# Shaping an antibody against RadC

The target is the DNA repair protein RadC from Lentisphaera, possibly a single domain of it. The site is largely helical, mixing hydrophobic side chains such as I26, F30 and I65 with charged ones such as E32, D33 and K40.

Target sequence: MIEFETLNVEQGVRYTNDNLDLYKTILVSFYEDYKDAFIKLTQLSNNDLESCHILAHSLKGTTAIIGSEQLPPLFYAIETAAKENSTELATCIEAVKEPFSAMINELKAKGFSE

The starting binder is an antibody Fv: VH: EVQLLESGGRLVQPGGSLTLSCAASGFTFDTFGMSWLRQAPGKGLEWVSGINGVLGETYYAASVKGRFTISRDNSKNTLYLQMNSLTADDTAVYYCAKVTDNILNPWRFAYWGQGTLVTVSS VL: DIQMTQSPSTLSASVGDRVNITCRASQSVEKSLAWYQQKPGKAPKFLMYKASKLHTGVPSRFSGSGSGTEFTLTISSLQPDDFATYYCQHDYLYTVTFGQGTKVEIK

A model of the two together, with the target as the first chain:
């Protein structure tokens, strides 16, 4: 049984049709693919708003699928701010920094970085 | 084993509309993402639209955004593509595809149907 | 948009040959690159992802390399089943573009 402070594992496993092995594989894939996503969002917010919008939209969905409850609303705010070219975009990105880092660090600490 | 069967391709007039269907079997349909791709005669591959399996989020290529709508019916294991405002540039074989077991990445098209031909011509 | 350019457009080879197909991206896609094989009248087959990771059931004579803007698909010893058109595809930053294809023909 795996447990996380940053993820609702029961919900994440339910999305895999109760396949715990698939869920663990998805966590490894998430870490590998998204560990640097905060840096990418920050860079895109300064020079490619459409890509920033697309990445935020994808992060909203993928963090929800792995069982984050805190991150999807934060990525939704970034998605909306990027789509509307809002002056709040930098603030929305800063708000996701600590909770995203906490989840990434927990994935690494629990052995999902490899 | 994964099986995908597209249908609904036919000859249509420019400006017309058409709905494609893809009957799916051999996997838990609502868990996995799916996409439509196309290939114009004698040309390369082009991604058209995708849908995330779990959350149902939809994605569109710029060339079709606003004109095409992807949807699915999980009770029938069927993926759909509603195509409106068709032009000659939309003439292609349309493929339905299932993504890999990495359900987080909707862009890796592991299994493909045989395709259905859409021809847009006066 | 990130453009993917393959070379050569057509390649003639014999059974047993080592074949290299290149794919160049107009800007870095890191390792977000897949390869597909397509035979005439058939749907594409997924070969590999992340530049070098083989999909299940793909023969080990297929390998991939590269990162950033330059990628290579290698067939170490060409078999009769390998005469086909090969496409690269990136999925960098949730966008998708295919290369124009490389046709591998029997010499």
């Amino acid at each position: 049984m795996i447990e996380f402070e940053t993820l609702n594992v029961e919900q994440g496993v339910r999305y895999t049709n109760d396949n715990l092995d698939l869920y663990k594989t998805i966590l490894v894939s998430f870490y590998e693919d998204y560990k640097d996503a905060f840096i990418k969002l920050t860079q895109l917010s300064n020079n490619d708003l459409e890509s920033c919008h697309i990445l935020a939209h994808s992060l909203k969905g993928t963090t929800a699928i792995i069982g984050s409850e805190q991150l999807p609303p934060l990525f939704y705010a970034i998605e909306t701010a990027a789509k509307e070219n809002s002056t709040e975009l930098a603030t929305c990105i800063e708000a996701v920094k600590e909770p995203f880092s906490a989840m990434i660090n927990e994935l690494k600490a629990k052995g999902f970085s490899e | 084993e994964v099986q995908l069967l597209e249908s609904g391709g036919r000859l249509v007039q420019p400006g017309g509309s058409l709905t494609l269907s893809c009957a799916a079997s051999g996997f838990t349909f609502d868990t996995f993402g799916m996409s439509w791709l196309r290939q114009a005669p004698g040309k390369g591959l082009e991604w058209v639209s995708g849908i995330n399996g779990v959350l149902g989020e939809t994605y569109y290529a710029a060339s079709v955004k606003g004109r095409f709508t992807i949807s699915r019916d999980n009770s029938k294991n069927t993926l759909y593509l509603q195509m409106n405002s068709l032009t000659a540039d939309d003439t292609a074989v349309y493929y339905c595809a299932k993504v890999t077991d990495n359900i987080l990445n909707p862009w890796r098209f592991a299994y493909w149907g045989q395709g259905t031909l859409v021809t847009v011509s006066s | 948009d990130i453009q993917m350019t393959q070379s050569p457009s057509t390649l003639s080879a014999s059974v047993g040959d080592r074949v290299n197909i290149t794919c160049r991206a107009s800007q870095s896609v890191e390792k977000s690159l897949a390869w597909y094989q397509q035979k005439p009248g058939k749907a594409p087959k997924f070969l590999m992802y992340k530049a070098s990771k083989l999909h299940t059931g793909v023969p080990s004579r297929f390998s991939g390399s590269g990162s950033g803007t330059e990628f290579t698909l290698t067939i170490s010893s060409l078999q009769p089943d390998d005469f086909a058109t090969y496409y690269c595809q990136h999925d960098y930053l949730y966008t998708v573009t295919f290369g124009q294809g490389t046709k591998v023909e029997i010499k």

Binder residues are marked heavy or light and numbered sequentially along each chain; unmarked residues are the target's. All structures and outcomes here are computed predictions, untested by experiment. Each step mutates the parent sequence, the best design so far, and is judged against it.

## The heavy loops and their light-chain neighbours

Problem: Heavy F29 (CDR-H1) has no steady contact, heavy N52 (CDR-H2) grazes I65, and light E30 (CDR-L1) forms a salt bridge with K40. Predict the effect of heavy F29N, heavy N52D and light E30D on complex formation.

Solution: It is predicted to be disfavoured. Light D30 keeps the bridge, but neither new heavy residue engages the target, and heavy L55 loses I65. Removing a normally buried phenylalanine may unsettle the heavy loops.

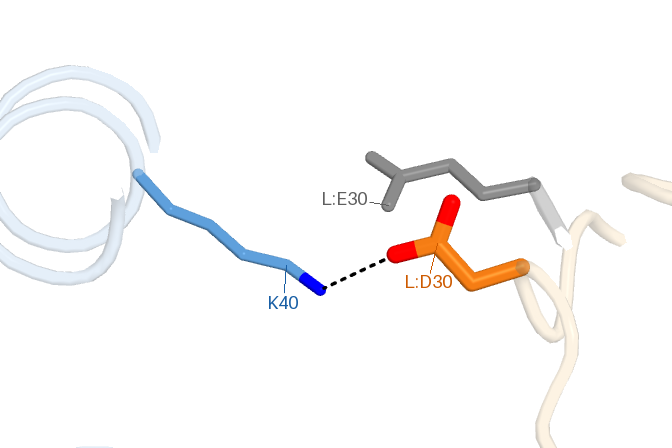
Light E30D beside K40, with the old side chain gray, the new one orange and target residues blue. These views use one predicted model apiece and draw its polar contacts as dashes; the description keeps to bonds found in a majority of the models.

Problem: Heavy V54 (CDR-H2) rests on Y15 and I65, heavy T58 has no stable contact, and heavy I103 (CDR-H3) meets I26 and I65. Should we worry about heavy V54S, T58G and I103P?

Solution: Yes, binding is predicted to worsen greatly. The model cannot place the antibody reliably. Losing two hydrophobic contacts could be responsible, as could glycine and proline altering the loop backbones.

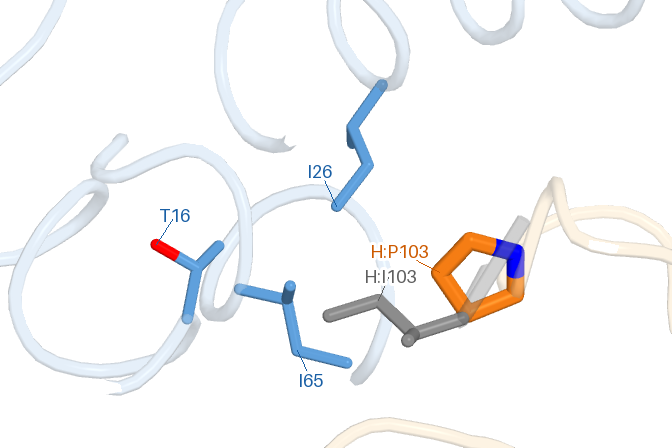
Heavy I103P with T16, I26 and I65.

Problem: Heavy R108 (CDR-H3) just reaches D33. True or false: heavy R108K boosts affinity.

Solution: False; predicted affinity goes down. Lysine keeps the charge but makes no lasting contact. Arginine's longer reach and broader hydrogen-bonding group probably suit D33 better.

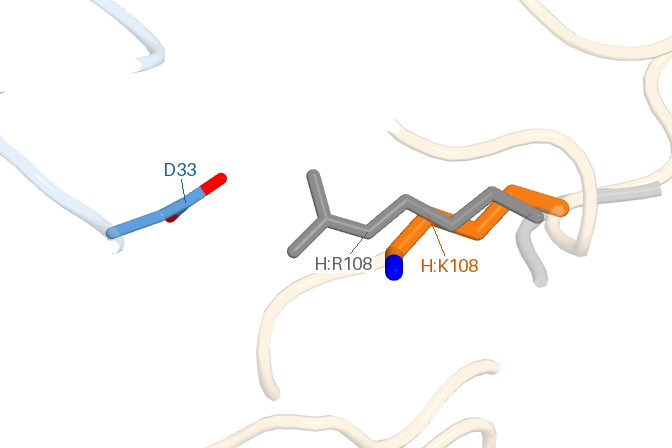
Heavy R108K near D33.

Problem: Heavy L104 (CDR-H3) nestles among I26, F30, T62, I65 and I66. Determine whether heavy L104I retains, exceeds or falls short of the parent's binding.

Solution: It is predicted to fall short. Isoleucine picks up S29 but loses I66. Branching nearer the backbone seems to fit this hydrophobic pocket less well.

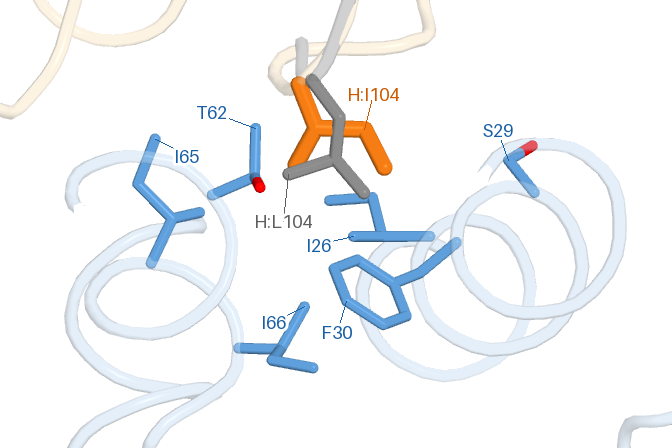
Heavy L104I among I26, S29, F30, T62, I65 and I66.

Problem: Heavy L55 (CDR-H2) covers G61 and I65, heavy I103 meets I26 and I65, and light L93 (CDR-L3) touches L44. With heavy L55I, heavy I103M and light L93S, does the antibody hold on more tightly?

Solution: Seemingly not; its modelled grip loosens sharply. Heavy M103 keeps both partners, but heavy I55 trades G61 for Y15, heavy V54 loses I65, and light S93 only skims the surface. New polar contacts elsewhere apparently cannot offset the disturbed packing.

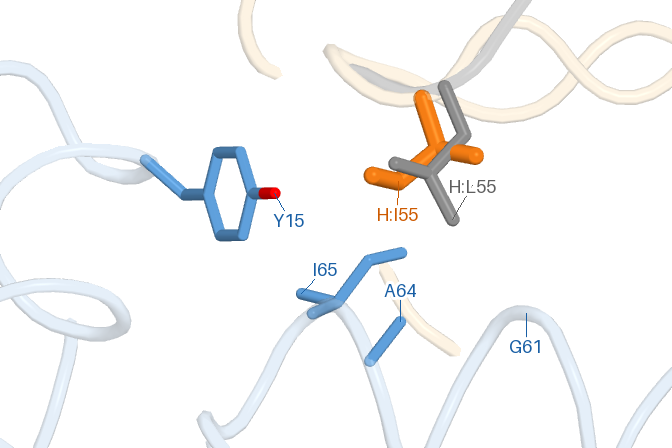
Heavy L55I with Y15, G61, A64 and I65.

## CDR-H1 and CDR-L3

Problem: Heavy T28 (CDR-H1) lies against N17. State how heavy T28H alters the interaction.

Solution: The predicted interaction is enhanced, and this becomes the parent sequence. Histidine only brushes N17, so local contacts do not explain the gain. Farther away, light Y92 gains a hydrogen bond to K40, and light L93 moves from L44 to L55.

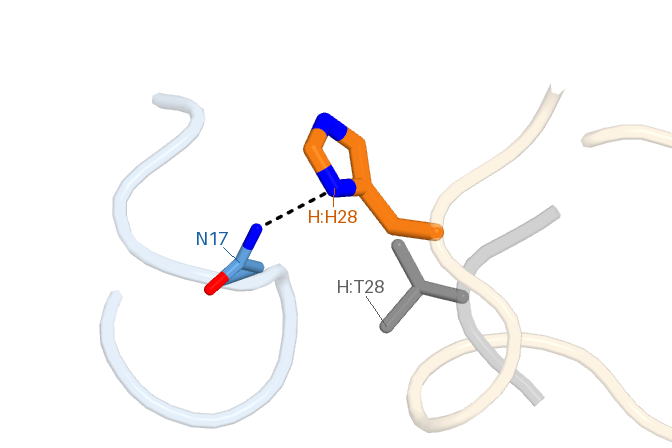
Heavy T28H beside N17.

Problem: Light E30 and light Y92 (CDR-L3) both engage K40, while light Y94 lies on I54, H57 and S58. Predict the effect of light E30D, Y92R and Y94I on complex formation.

Solution: It is predicted to be disfavoured. Both links to K40 vanish, and light I94 keeps only I54. Placing a positive arginine near that lysine is one plausible cost.

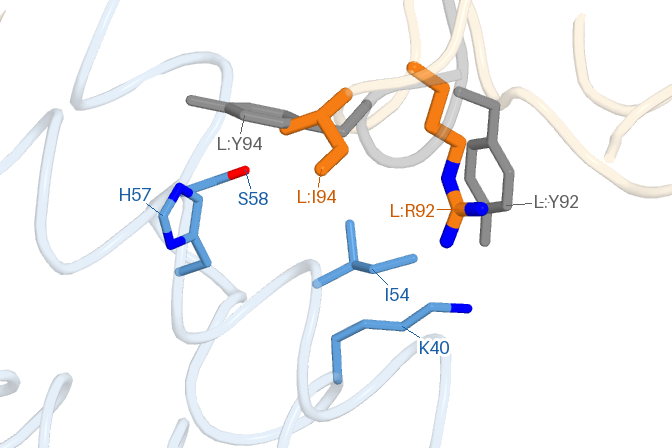
Light Y94I and Y92R with K40, I54, H57 and S58.

Problem: Heavy E57 (CDR-H2) hydrogen-bonds to H57, heavy N102 (CDR-H3) grazes S29 and D33, and light Y94 covers I54, H57 and S58. Might heavy E57T, heavy N102D and light Y94F damage binding?

Solution: Yes, a large loss is predicted. Heavy T57 touches H57 without the side-chain hydrogen bond, and light F94 shifts toward Y34, L55 and T62. Heavy D102 bonds to S29 but sits close to D33, where like charges probably repel.

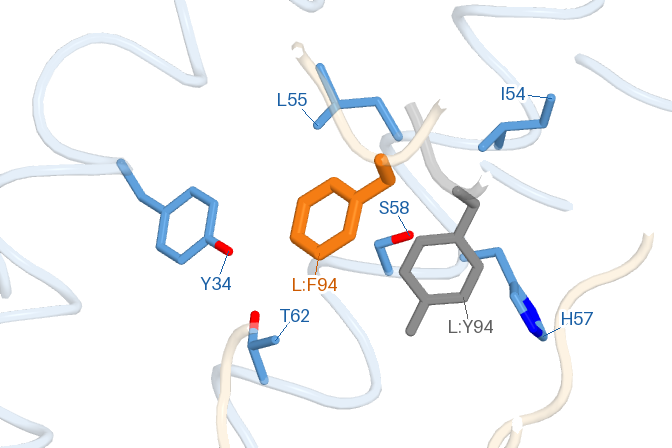
Light Y94F with Y34, I54, L55, H57, S58 and T62.

Problem: Heavy W107 (CDR-H3) and light T95 (CDR-L3) lack steady contacts, and light Y94 still spans I54, H57 and S58. True or false: heavy W107F with light Y94L and T95S boosts affinity.

Solution: True, predicted affinity goes up, and all three mutations join the parent sequence. Light L94 touches only I54, the other two stay off the target, and heavy D101 gains contact with L22. Smaller side chains may let the neighbouring loops settle, though no single mutation can be credited.

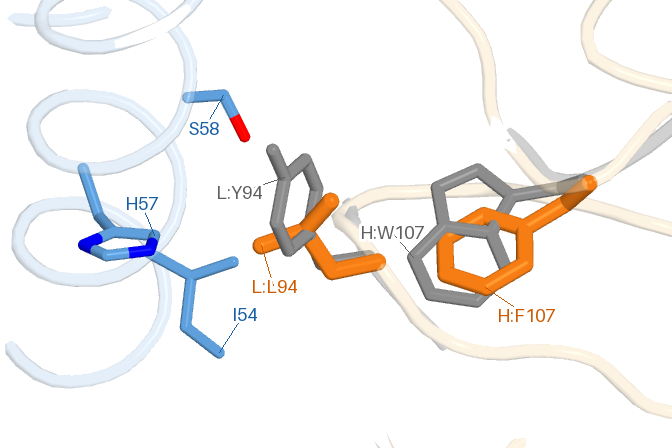
Light Y94L and heavy W107F with I54, H57 and S58.

## CDR-H2 and the charged rim

Problem: Heavy N52 grazes I65, heavy L55 covers G61 and I65, and light L93 now meets S51 and L55. Determine how heavy N52R, heavy L55I and light L93T compare with the parent.

Solution: The variant is predicted to retain its binding, and the parent stays. Heavy R52 only skims T62 and I65, heavy I55 preserves both contacts, and light T93 finds I54. Heavy L55I alone therefore seems unlikely to explain the earlier loss.

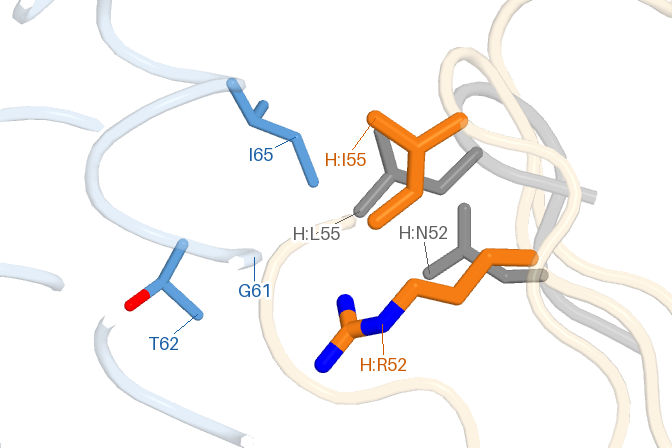
Heavy L55I and N52R with G61, T62 and I65.

Problem: Light E30 and Y92 engage K40, and light K53 (CDR-L2) forms a salt bridge with E32. Do light E30D, K53S and Y92S tighten the hold?

Solution: Seemingly not; the predicted grip is far looser. Light D30 scarcely reaches K40, and neither serine keeps a contact. Shortening all three side chains probably leaves too little against this charged edge.

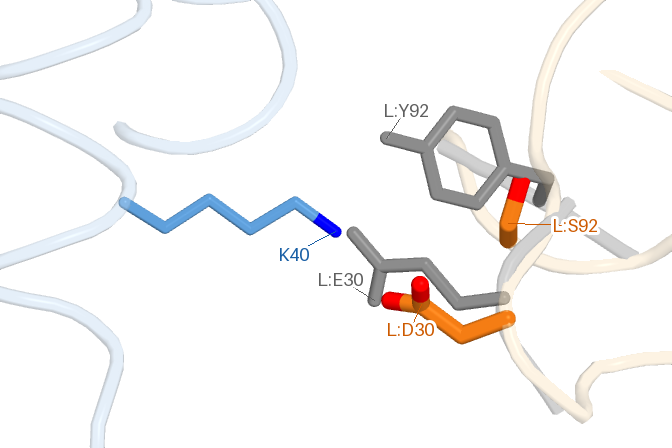
Light E30D and Y92S near K40.

Problem: Heavy H28 now lies against N17, heavy N52 grazes I65, and light S32 (CDR-L1) has no stable partner. State how heavy H28T, heavy N52H and light S32Y alter the interaction.

Solution: It is predicted to be enhanced, giving a new parent sequence that undoes heavy T28H. Heavy T28 and H52 keep much the same contacts, while light Y32 reaches the backbone of D33 with a hydrogen bond. The tyrosine plausibly fills a gap, but its effect is not isolated.

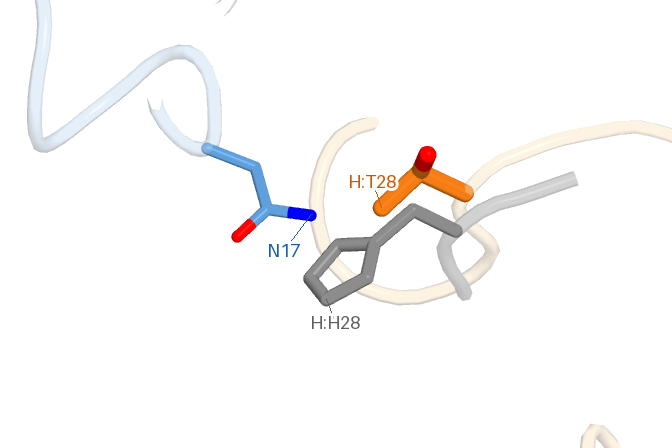
Heavy H28T beside N17.

## CDR-H3 and the surrounding contacts

Problem: Heavy I103 now rests on L22 and I26, heavy L104 fills its pocket, and light Y32 bonds to the D33 backbone. Predict the effect of heavy I103S, heavy L104E and light Y32N on complex formation.

Solution: It is predicted to be strongly disfavoured. Heavy S103 makes only faint contacts, heavy E104 loses I65 and I66, and light N32 loses the hydrogen bond. Burying a charge against I26 and F30 is probably costly.

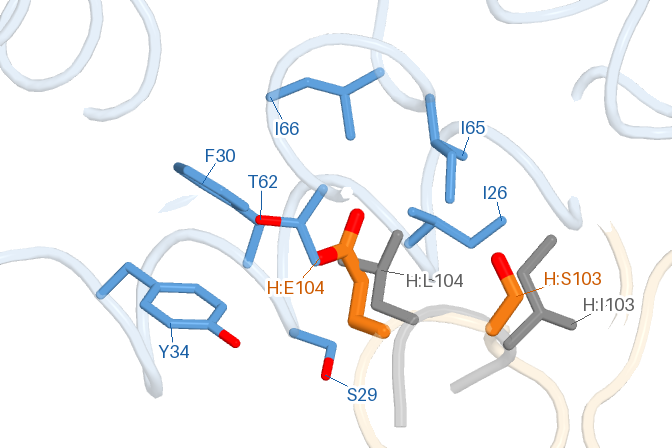
Heavy L104E and I103S with I26, F30, T62, I65 and I66.

Problem: Heavy D101 (CDR-H3) touches L22, heavy L104 occupies the pocket, and light Y92 bonds to K40. Are heavy D101F, heavy L104N and light Y92E cause for concern?

Solution: Yes, predicted binding is far worse, and no dependable arrangement of the complex emerges. A polar asparagine replacing the pocket leucine is a likely contributor, although the other mutations may share the blame.

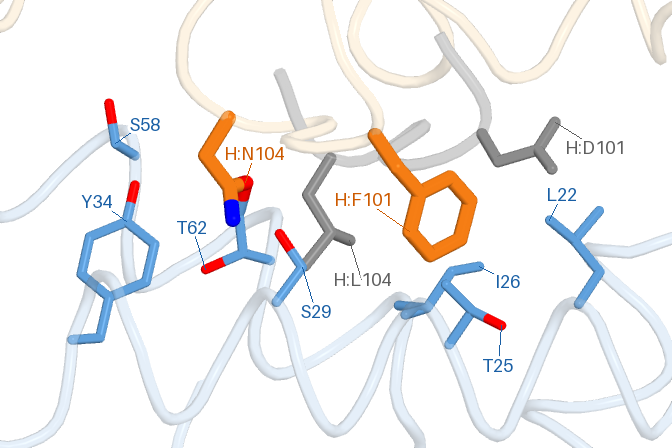
Heavy L104N and D101F with L22, T25, I26, S29 and T62.

Problem: Light Y32 bonds to the D33 backbone, light K53 pairs with E32, and light Y92 bonds to K40. True or false: light Y32F, K53L and Y92F boost affinity.

Solution: False; predicted affinity stays about level, and the parent stands. Light F32 leans on D33, light L53 just brushes E32, and light F92 leaves K40. All three polar links seem dispensable when the replacements remain bulky.

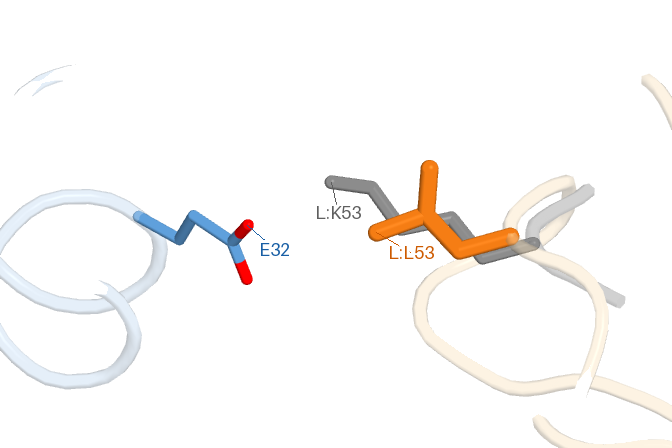
Light K53L beside E32.

Problem: Heavy D30 (CDR-H1) has no steady contact, light E30 pairs with K40, and light L94 touches I54. Determine how heavy D30N, light E30D and light L94D compare with the parent.

Solution: Binding is predicted to be retained, so the parent is unchanged. The K40 bridge disappears, but heavy N30 hydrogen-bonds to N17, and light D94 bonds to S58 while keeping I54. These changes may cancel out.

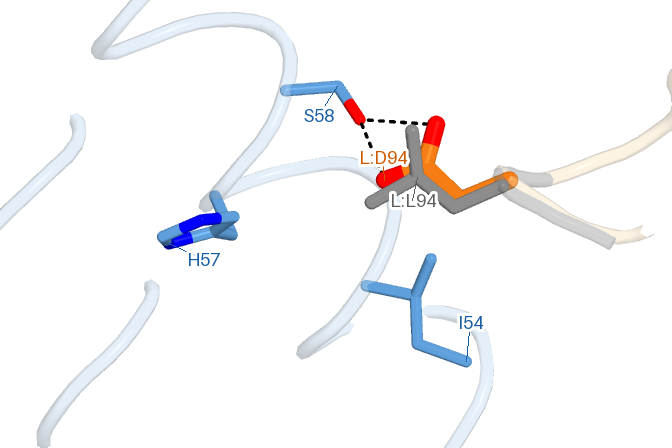
Light L94D with I54, H57 and S58.

Problem: Heavy L104 still contacts I26, F30, T62, I65 and I66. Does heavy L104F hold on more tightly?

Solution: Seemingly not; its predicted grip loosens. Phenylalanine keeps the same partners, but heavy T31 loses T16. The larger ring may nudge the heavy chain out of position.

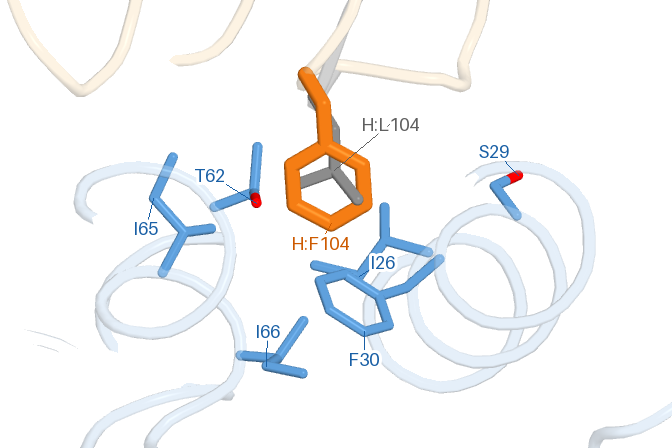
Heavy L104F among I26, S29, F30, T62, I65 and I66.

## The interface as a whole

The best design carries heavy N52H and W107F with light S32Y, Y94L and T95S. It is predicted to bind far better than the start, with a confidently modelled interface.

Its sequence: VH: EVQLLESGGRLVQPGGSLTLSCAASGFTFDTFGMSWLRQAPGKGLEWVSGIHGVLGETYYAASVKGRFTISRDNSKNTLYLQMNSLTADDTAVYYCAKVTDNILNPFRFAYWGQGTLVTVSS VL: DIQMTQSPSTLSASVGDRVNITCRASQSVEKYLAWYQQKPGKAPKFLMYKASKLHTGVPSRFSGSGSGTEFTLTISSLQPDDFATYYCQHDYLLSVTFGQGTKVEIK

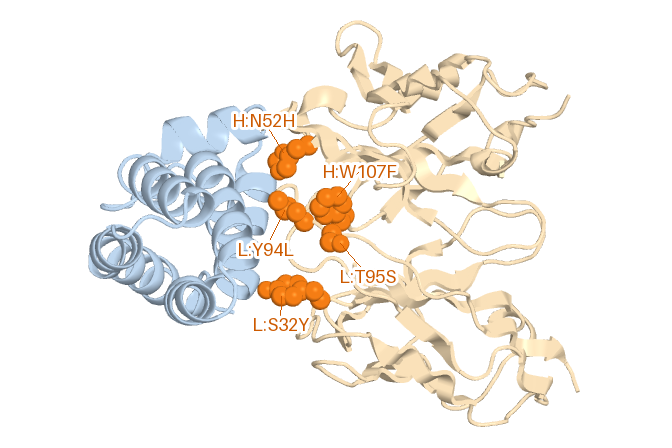
The final complex, with the target pale blue, the binder pale orange and side chains that differ from the start as orange spheres.

The predictions favour a hydrophobic centre built on heavy L104, in the pocket of I26, F30, T62, I65 and I66. Leucine beats both isoleucine and phenylalanine there. Heavy I103 extends this centre to L22, while heavy V54 and L55 cover Y15, G61 and I65. Variants that put polar residues or proline at heavy 54, 103 or 104 fare very poorly, though always alongside other mutations.

Around the centre, the predictions favour arginine over lysine at heavy 108, which ends up in a salt bridge with D33, as does light K50. They also support keeping heavy E57 against H57 and avoiding an acid at heavy 102, next to D33.

The light-chain rim is more forgiving. The favoured design places light Y32 by D33, light K53 by E32, light E30 and Y92 by K40, and light L94 on I54. These polar links can be traded at little predicted cost, but it appears best to keep bulk at light 32, 53 and 92 and to avoid a positive charge facing K40.